User: What surface of the target does this nanobody cover? The target is a type II toxin-antitoxin RelE/ParE family toxin from Actinomadura, possibly one domain of it.

Target sequence: MSFHIEWERLAAQAYDMLDADAQAAIARAVVRLARQGIPDDAEPGEDGRWTLRTGAHIIVFTESDLDLYLIAIEPA

Starting nanobody: QVQLQESGGGLVQPGGSLRLSCAASGSTDDIYISGWYRQPPGKQREWVATIYLDGITRYADSVKGRFAISRDNAKNTVYLQMNDLKPEDTAVYYCNAITEDEVSWGQGTQVTVSS

Modelled complex:
Amino acid sequence: MSFHIEWERLAAQAYDMLDADAQAAIARAVVRLARQGIPDDAEPGEDGRWTLRTGAHIIVFTESDLDLYLIAIEPA
Amino acid sequence: QVQLQESGGGLVQPGGSLRLSCAASGSTDDIYISGWYRQPPGKQREWVATIYLDGITRYADSVKGRFAISRDNAKNTVYLQMNDLKPEDTAVYYCNAITEDEVSWGQGTQVTVSS
């Protein structure tokens, strides 16, 4: 995989509280991030943040070099 | 496409052990994440353990120290070793496999921990 994925504590906690289907969908989106970096369907946000919608949730992340930091998982 | 088949479930006494297997077929080179989940009677399916392509593993707090996930790439099979089993571990256990394109689930295998 081309990018290293770091889970910040709030994102990891939110992920662990999701039901199994939502967790699987988020995990697939994380595979996309690890392979592609910032995908074409990610939207830019404030202060260098990006959002990626995965079904009923949004992944909030930032990028530095080849590292992607998962900051939050929020309802869409 | 990836197809998954679980096996190894059964009836076991408290304190016993079981090893579950999840054999994958099809486009198995595309699998980046595999996991085990369980659905206790009358409850929603819950996460148990995950193994990533790089070999990192994660576990739910309720099973840490008792369960171990592992993978045999030559057999395209993921295992869940379950030790020190408790009645609370009674559930249908499902494996999944995650590719860039899709999530695949197995049909489930019953684990019953009872005196």

Expert: Mostly a helical face. The binder's CDR3 lies along the target's Ala24, Ala27, Arg28, Arg32, Arg35 and Gln36, while CDR1 covers Val31. Framework residues rest on the target's Ala20, and the binder's Arg58 in CDR2 pairs with its Asp16. Numbering is sequential along each chain, without an antibody scheme. All structures and binding outcomes here are computed, not measured.

User: How does the replacement D54N rate for binding?

Expert: Very harmful, the predictions suggest. The binder's Asp54 in CDR2 has no steady target contact, yet swapping its charge for a neutral amide leaves no reliable binding arrangement. The contacts don't explain why.

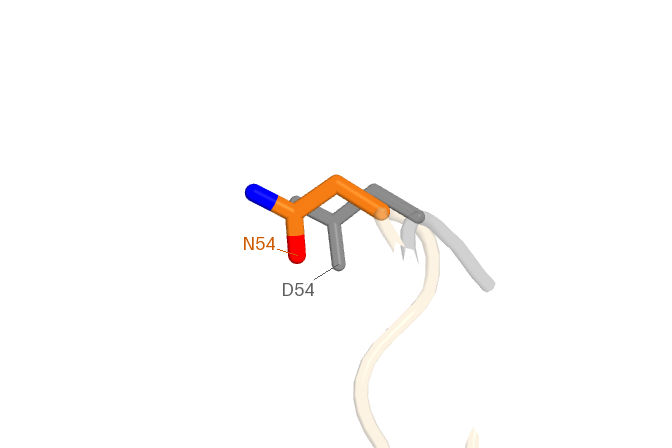
D54N on the earlier design's pose, with the old side chain gray and the new one orange; target residues would be blue, but none is close enough to draw. Each close-up shows one of several predicted models, with close polar atoms joined by dashes; only those that persist from model to model count as bonds in the text.

User: Is Y32R expected to raise or lower affinity?

Expert: To lower it sharply. The binder's Tyr32 in CDR1 lies against the target's Met1, Val31 and Arg35, hydrogen bonding to the last. With arginine, the binder can't be placed confidently, perhaps because a positive charge faces the target's Arg35.

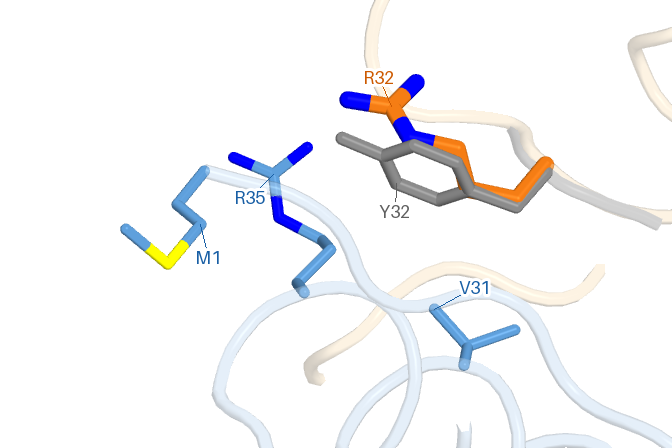
Y32R beside the target's Met1, Val31 and Arg35.

User: Does V103T weaken or strengthen the grip?

Expert: It is predicted to weaken it. The binder's Val103 in CDR3 rests on the target's Ala24 and Arg28. Threonine has a similar shape but trades a methyl for a hydroxyl, which may cost nonpolar contact in this setting, and the placement becomes uncertain.

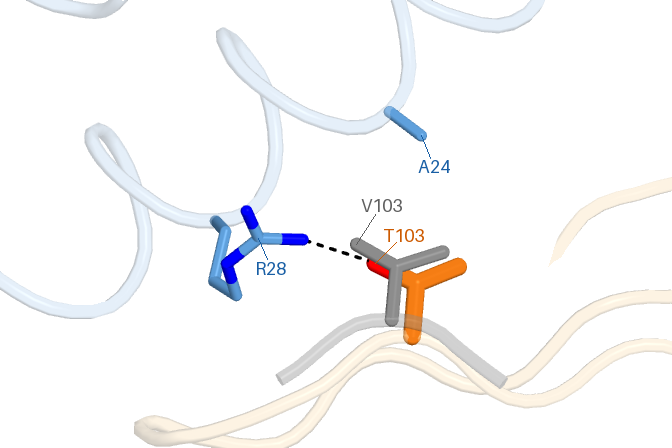
V103T next to the target's Ala24 and Arg28.

User: Is E102G an improvement over the best design so far?

Expert: No, it's a large predicted step backward, with no dependable complex. The binder's Glu102 only grazes the target's Arg28, so direct contact explains little. Glycine might loosen CDR3 or remove a useful negative charge near the target's arginines.

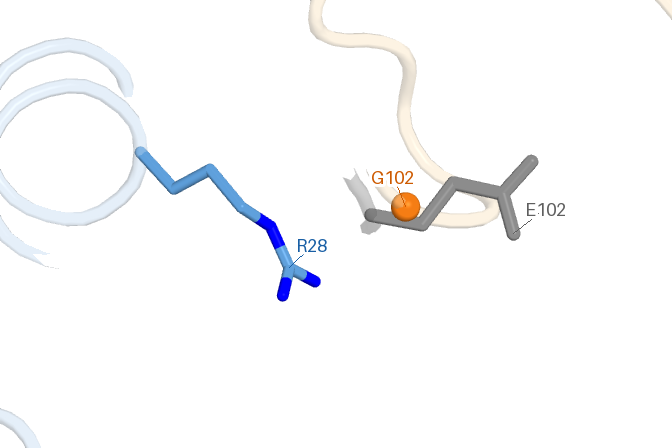
E102G near the target's Arg28.

User: Does Y32D/D101S/V103F compromise recognition?

Expert: Yes, severely in the prediction, which yields no credible arrangement. The binder gives up the Tyr32 ring, alters Asp101, whose backbone hydrogen bonds to the target's Arg28, and puts a bulky ring where Val103 meets the target's Ala24. Any of these could be responsible.

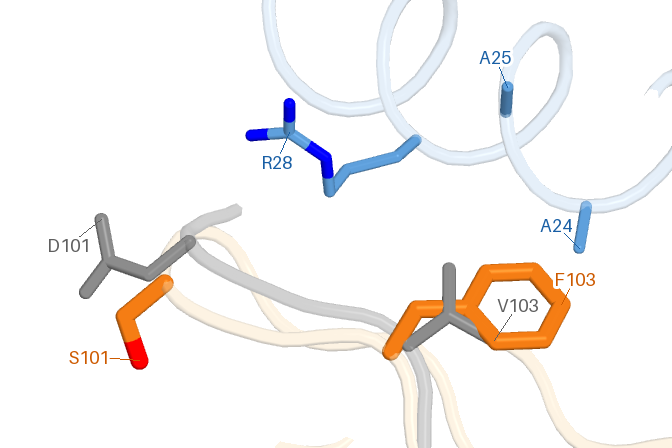
V103F and D101S on the earlier design's pose, with the target's Ala24, Ala25 and Arg28.

User: If I drop Y52F/I98V from the panel, do I miss a better binder?

Expert: Yes, keep it; it is predicted to bind far better and becomes the best design so far. The binder's Tyr52 in CDR2 has no steady contact, whereas Phe52 settles against the target's Trp7 and Tyr15. The smaller Val98 in CDR3 retains isoleucine's contacts with the target's Ala27 and Arg28. The binder's Ile33 also reaches the target's Val30, and its Trp47 meets Tyr15 and Asp16. Shedding a hydroxyl and a methyl may allow closer seating, though neither replacement is tested alone.

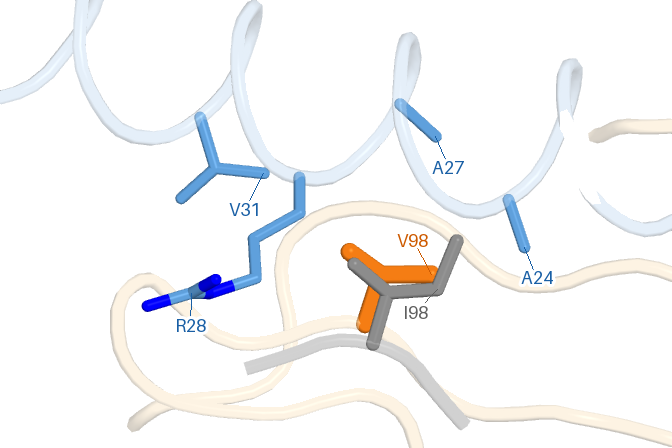
I98V among the target's Ala24, Ala27, Arg28 and Val31.

User: How would you rate T50P/E100L?

Expert: Most likely very harmful to predicted binding. The binder's Thr50 in CDR2 touches and hydrogen bonds to the target's Tyr15; proline does neither. The binder's Leu100 lies against the target's Val31, Arg32 and Arg35, but lacks glutamate's salt bridge to Arg35 and hydrogen bond to Gln36. Despite new backbone hydrogen bonds, packing is also lost at the target's Met1, Tyr15 and Val30.

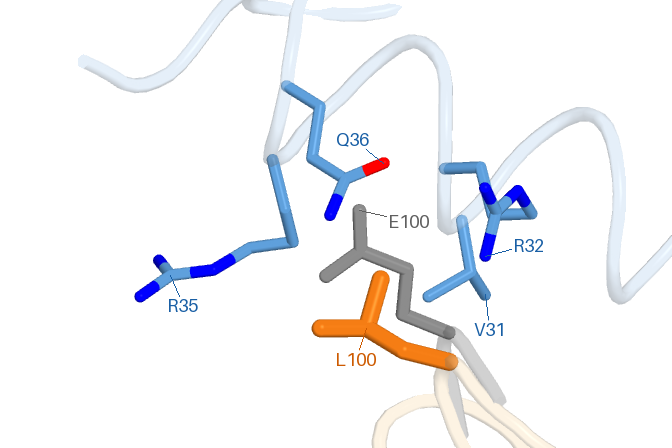
E100L with the target's Val31, Arg32, Arg35 and Gln36.

User: Should I expect I56F to enhance or reduce affinity?

Expert: Expect a large enhancement, so this candidate carries forward. The binder's Ile56 in CDR2 makes no lasting contact, but Phe56 reaches the target's Trp7. A longer, flat side chain plausibly suits that broad aromatic surface. The binder's framework Tyr37 also gains a hydrogen bond to the target's Gln23.

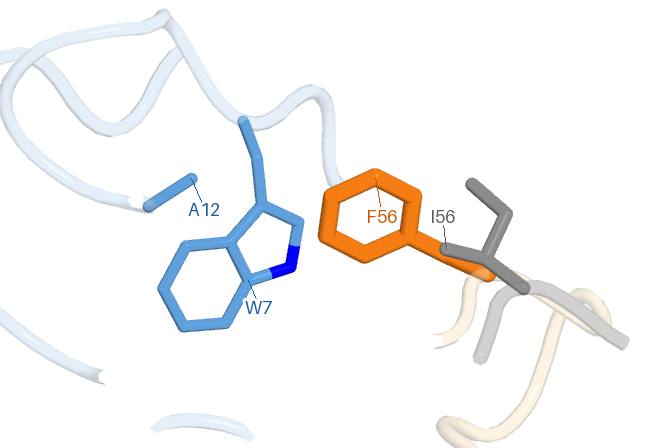
I56F beside the target's Trp7 and Ala12.

User: On this background, does D54N tighten or loosen the hold?

Expert: It loosens it greatly in the model. The binder's Asp54 brushes the target's His4 and Ile5, while asparagine brushes only Ile5. The binder's Phe52 also loses the target's Tyr15, so a small disturbance of CDR2 may be the cost.

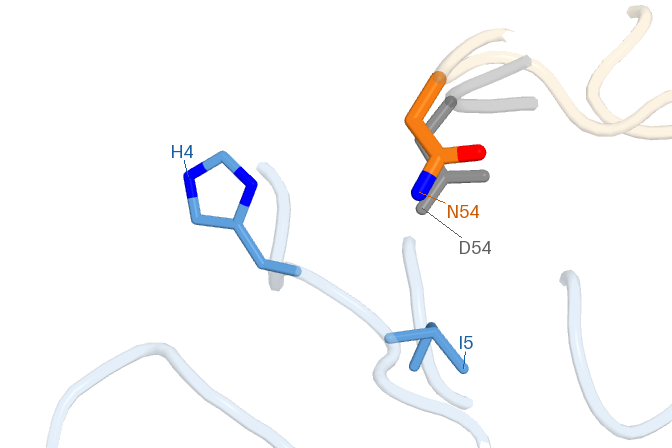
D54N near the target's His4 and Ile5.

User: Does Y32F/D54N/V103T improve on the best design so far?

Expert: Yes, it's a predicted improvement, and all three replacements carry forward. The binder's Asn54 now hydrogen bonds to the backbone of the target's Ile5, and Thr103 trades valine's packing for a hydrogen bond to the target's Arg28. The binder's Val98 gains the target's Ala24, while position 32 lets go of Val31 and Asp101 loses its backbone bond to Arg28. D54N and V103T each fare badly alone in earlier designs, so their effects seem to depend on context, and no single replacement earns the credit.

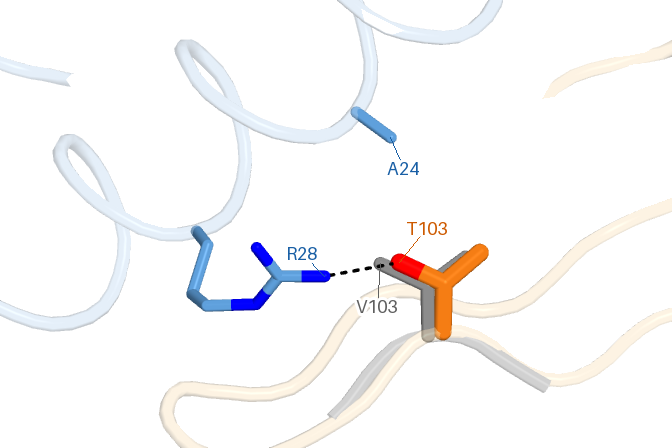
V103T with the target's Ala24 and Arg28.

User: Is recognition compromised by I31L/T99S?

Expert: No, predicted recognition is about the same, and the best design so far stands. The binder's Ile31 in CDR1 contacts the target's Val31 and Arg35, and leucine keeps only Arg35. Its Ser99, like threonine, just skims the target's Arg28 and Val31. These spots appear to tolerate similar side chains.

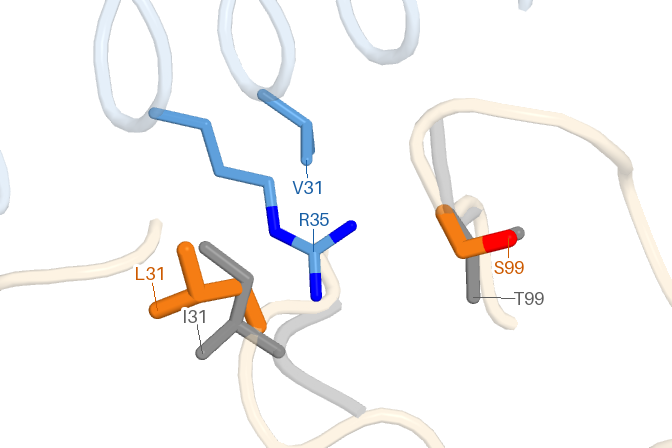
I31L and T99S with the target's Val31 and Arg35.

User: I'm tempted to skip L53I. Would I be missing a better binder?

Expert: No, drop it; predicted binding falls steeply. The binder's Leu53 in CDR2 sits against the target's Val31, and isoleucine gives no trustworthy complex. Both are equally large and hydrophobic, so branching nearer the backbone may spoil the fit.

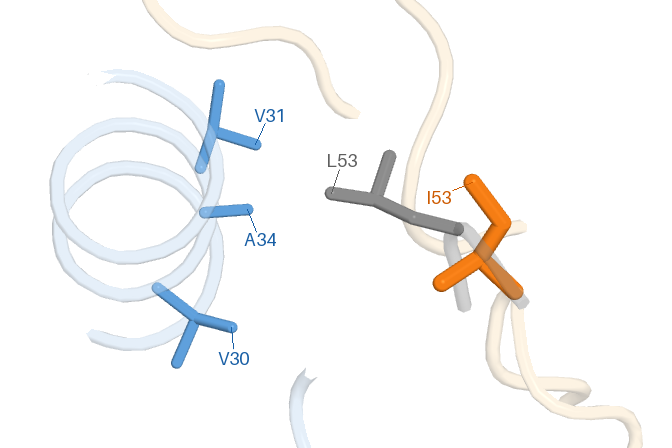
L53I by the target's Val30, Val31 and Ala34.

User: What is your rating of F52M/F56Y?

Expert: Strongly harmful, going by the prediction, with no settled placement. The binder's Phe52 covers the target's Trp7 and Tyr15, and its Phe56 covers Trp7 and Ala12. Methionine removes one ring and tyrosine adds a polar hydroxyl to the other; either could upset this hydrophobic cluster.

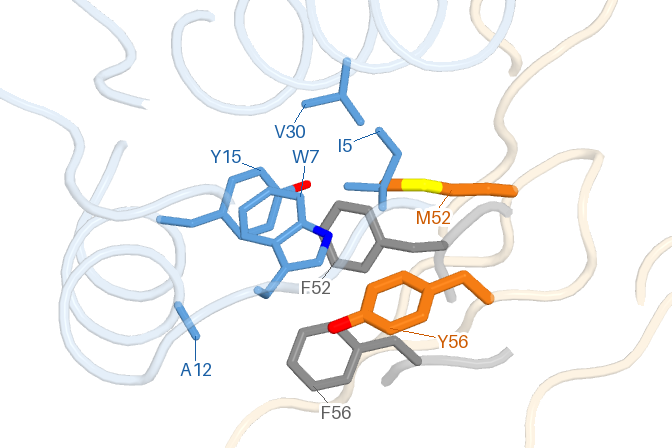
F52M and F56Y among the target's Ile5, Trp7, Ala12, Tyr15 and Val30.

User: Is I31Y/E100M expected to be affinity-enhancing or affinity-reducing?

Expert: Expected to be neither, so it isn't retained. The binder's Tyr31 leaves the target's Val31, keeps Arg35, adds Ala34 and hydrogen bonds to Ser2. Its Met100 lies on the target's Val31 and Arg32, giving up glutamate's links to Arg35 and Gln36. The binder's Asp29 now forms a salt bridge to the target's Arg35, which may compensate.

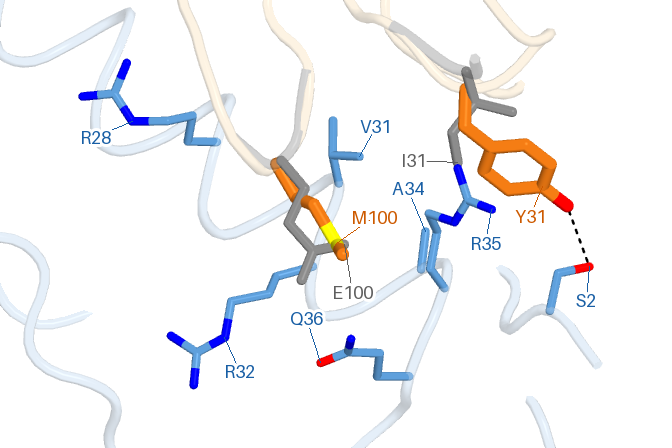
I31Y and E100M with the target's Ser2, Val31, Arg32, Ala34, Arg35 and Gln36.

User: Does F56I strengthen or weaken the grip?

Expert: It weakens the computed grip greatly. Restoring isoleucine removes the binder's ring from the target's Trp7 and Ala12, and no convincing arrangement remains. This mirrors I56F and supports a role for the ring itself.

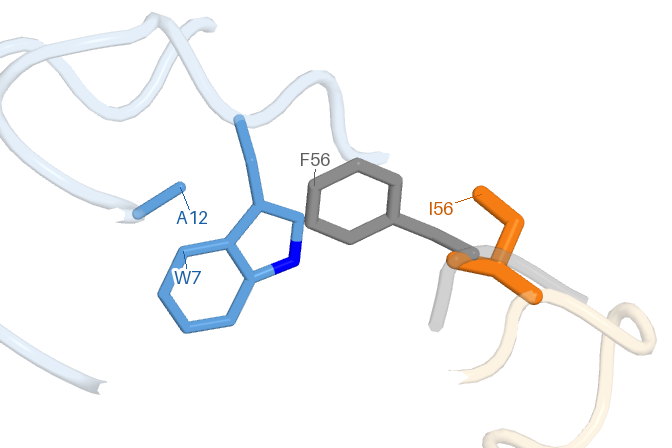
F56I next to the target's Trp7 and Ala12.

User: Is L53V/E100N better than the best design so far?

Expert: No, it's a major step backward in the model, which can't position it reliably. Valine shortens the binder's Leu53 where it meets the target's Val31 and, like isoleucine, branches near the backbone. Asparagine can't reproduce the salt bridge from the binder's Glu100 to the target's Arg35. The two effects can't be separated.

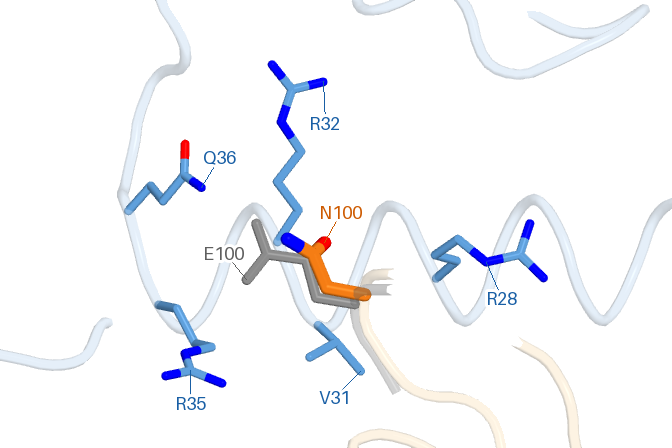
E100N on the earlier design's pose, with the target's Arg28, Val31, Arg32, Arg35 and Gln36.

User: Does recognition suffer with T50F/R58L/T103D?

Expert: Yes, predicted recognition suffers badly, and the binder shifts. Its Phe50 touches the target's Tyr15 and Ala27, Leu58 moves from Ala12 to Trp7, and Asp103 hardly reaches Ala24 or Arg28. Gone are the hydrogen bonds to the target's Tyr15, Gln23 and Arg28 and the salt bridge to Asp16. The binder's Phe32 takes over Ile31's contacts, but the new packing apparently can't offset the polar losses.

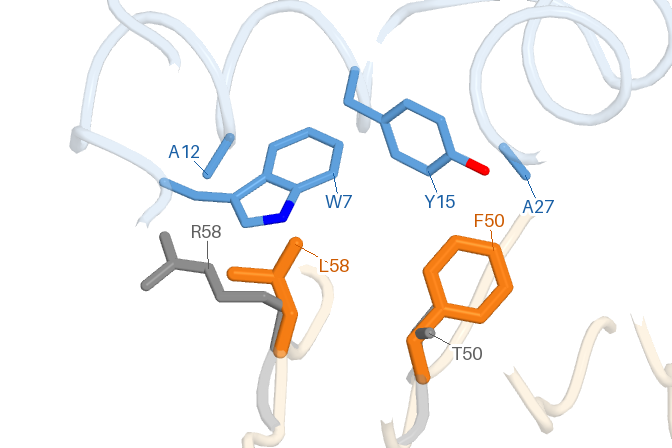
R58L and T50F, with the old binder laid onto the new pose, near the target's Trp7, Ala12, Tyr15 and Ala27.

User: Would leaving out T50F/V98I/D101L mean missing a better binder?

Expert: No, leave it out; modelled binding declines sharply and the placement is unresolved. The binder loses Thr50's hydroxyl beside the target's Tyr15, enlarges Val98 against Ala24, Ala27 and Arg28, and loses Asp101's charge near Arg28. Crowding is plausible, though no one replacement can be blamed.

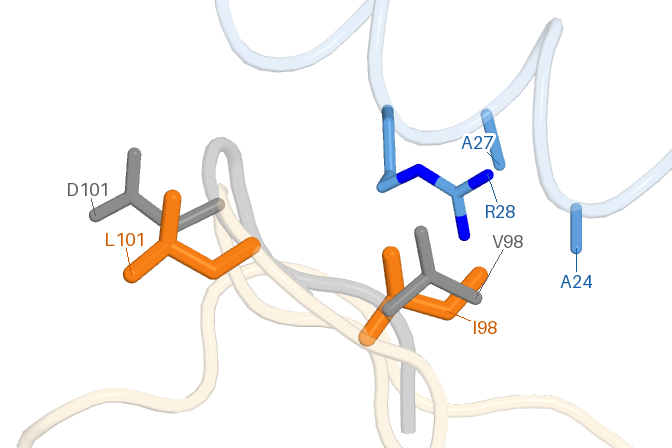
V98I and D101L with the target's Ala24, Ala27 and Arg28.

User: How does T50A/R58K/Y59A rate?

Expert: Very harmful, according to the prediction, with no well-defined complex. Alanine at the binder's position 50 can't hydrogen bond to the target's Tyr15. Lysine keeps the charge of the binder's Arg58 but may meet the target's Asp16 and Ala12 less well. The binder's Tyr59 has only marginal contact with Asp16, though its ring could support the loop. Their separate costs are unknown.

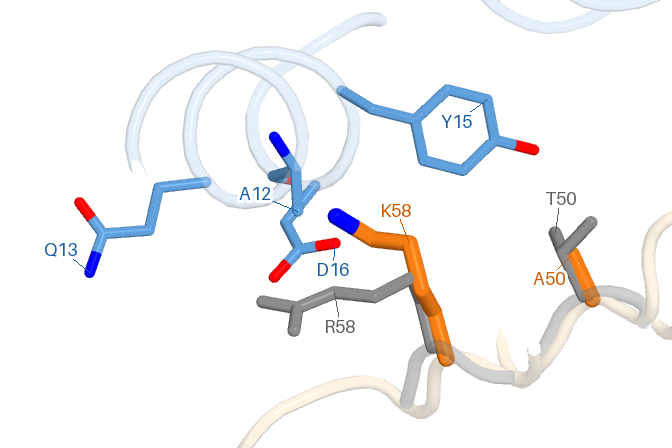
R58K and T50A on the earlier design's pose, with the target's Ala12, Gln13, Tyr15 and Asp16.

User: Which design comes out best overall?

Expert: The one carrying Y32F/Y52F/D54N/I56F/I98V/V103T. It is predicted to bind far better than the start, with a confidently modelled interface.

Its sequence: QVQLQESGGGLVQPGGSLRLSCAASGSTDDIFISGWYRQPPGKQREWVATIFLNGFTRYADSVKGRFAISRDNAKNTVYLQMNDLKPEDTAVYYCNAVTEDETSWGQGTQVTVSS

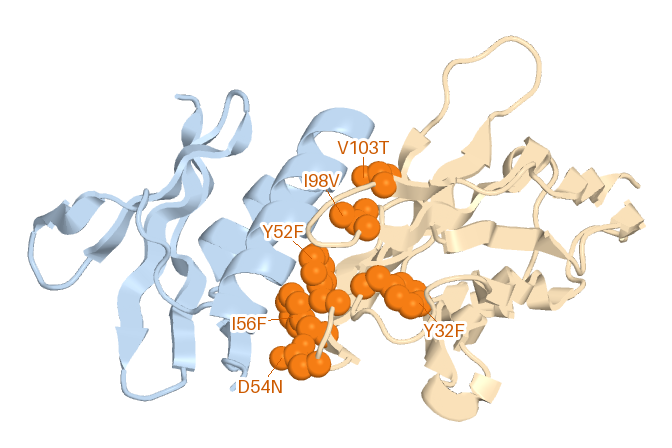
The whole final complex, with the target pale blue, the binder pale orange and side chains that differ from the start as orange spheres.

User: So what does this target want from a binder?

Expert: The predictions favor hydrophobic rings around the target's Trp7, Ala12 and Tyr15: phenylalanine at binder positions 52 and 56, with the clearest evidence at 56. Along the target's helix from Ala24 to Val31, they favor the binder's Ile33, Leu53 and compact Val98, with framework Tyr37 and Trp47 near the target's Gln23.

Polar partners complete the predicted interface. The binder's Thr50 bonds to the target's Tyr15, Arg58 to Asp16, and Glu100 to Arg35 and Gln36, though another acid may stand in at Arg35. The binder's Asn54 and Thr103 add hydrogen bonds but are favored only together with Phe32. Its positions 31 and 99 allow some variation.

In the binder, the predictions argue against arginine at 32, glycine at 102 and branching near the backbone at 53. Every candidate replacing Thr50 or Arg58 also fares much worse, although always alongside other replacements.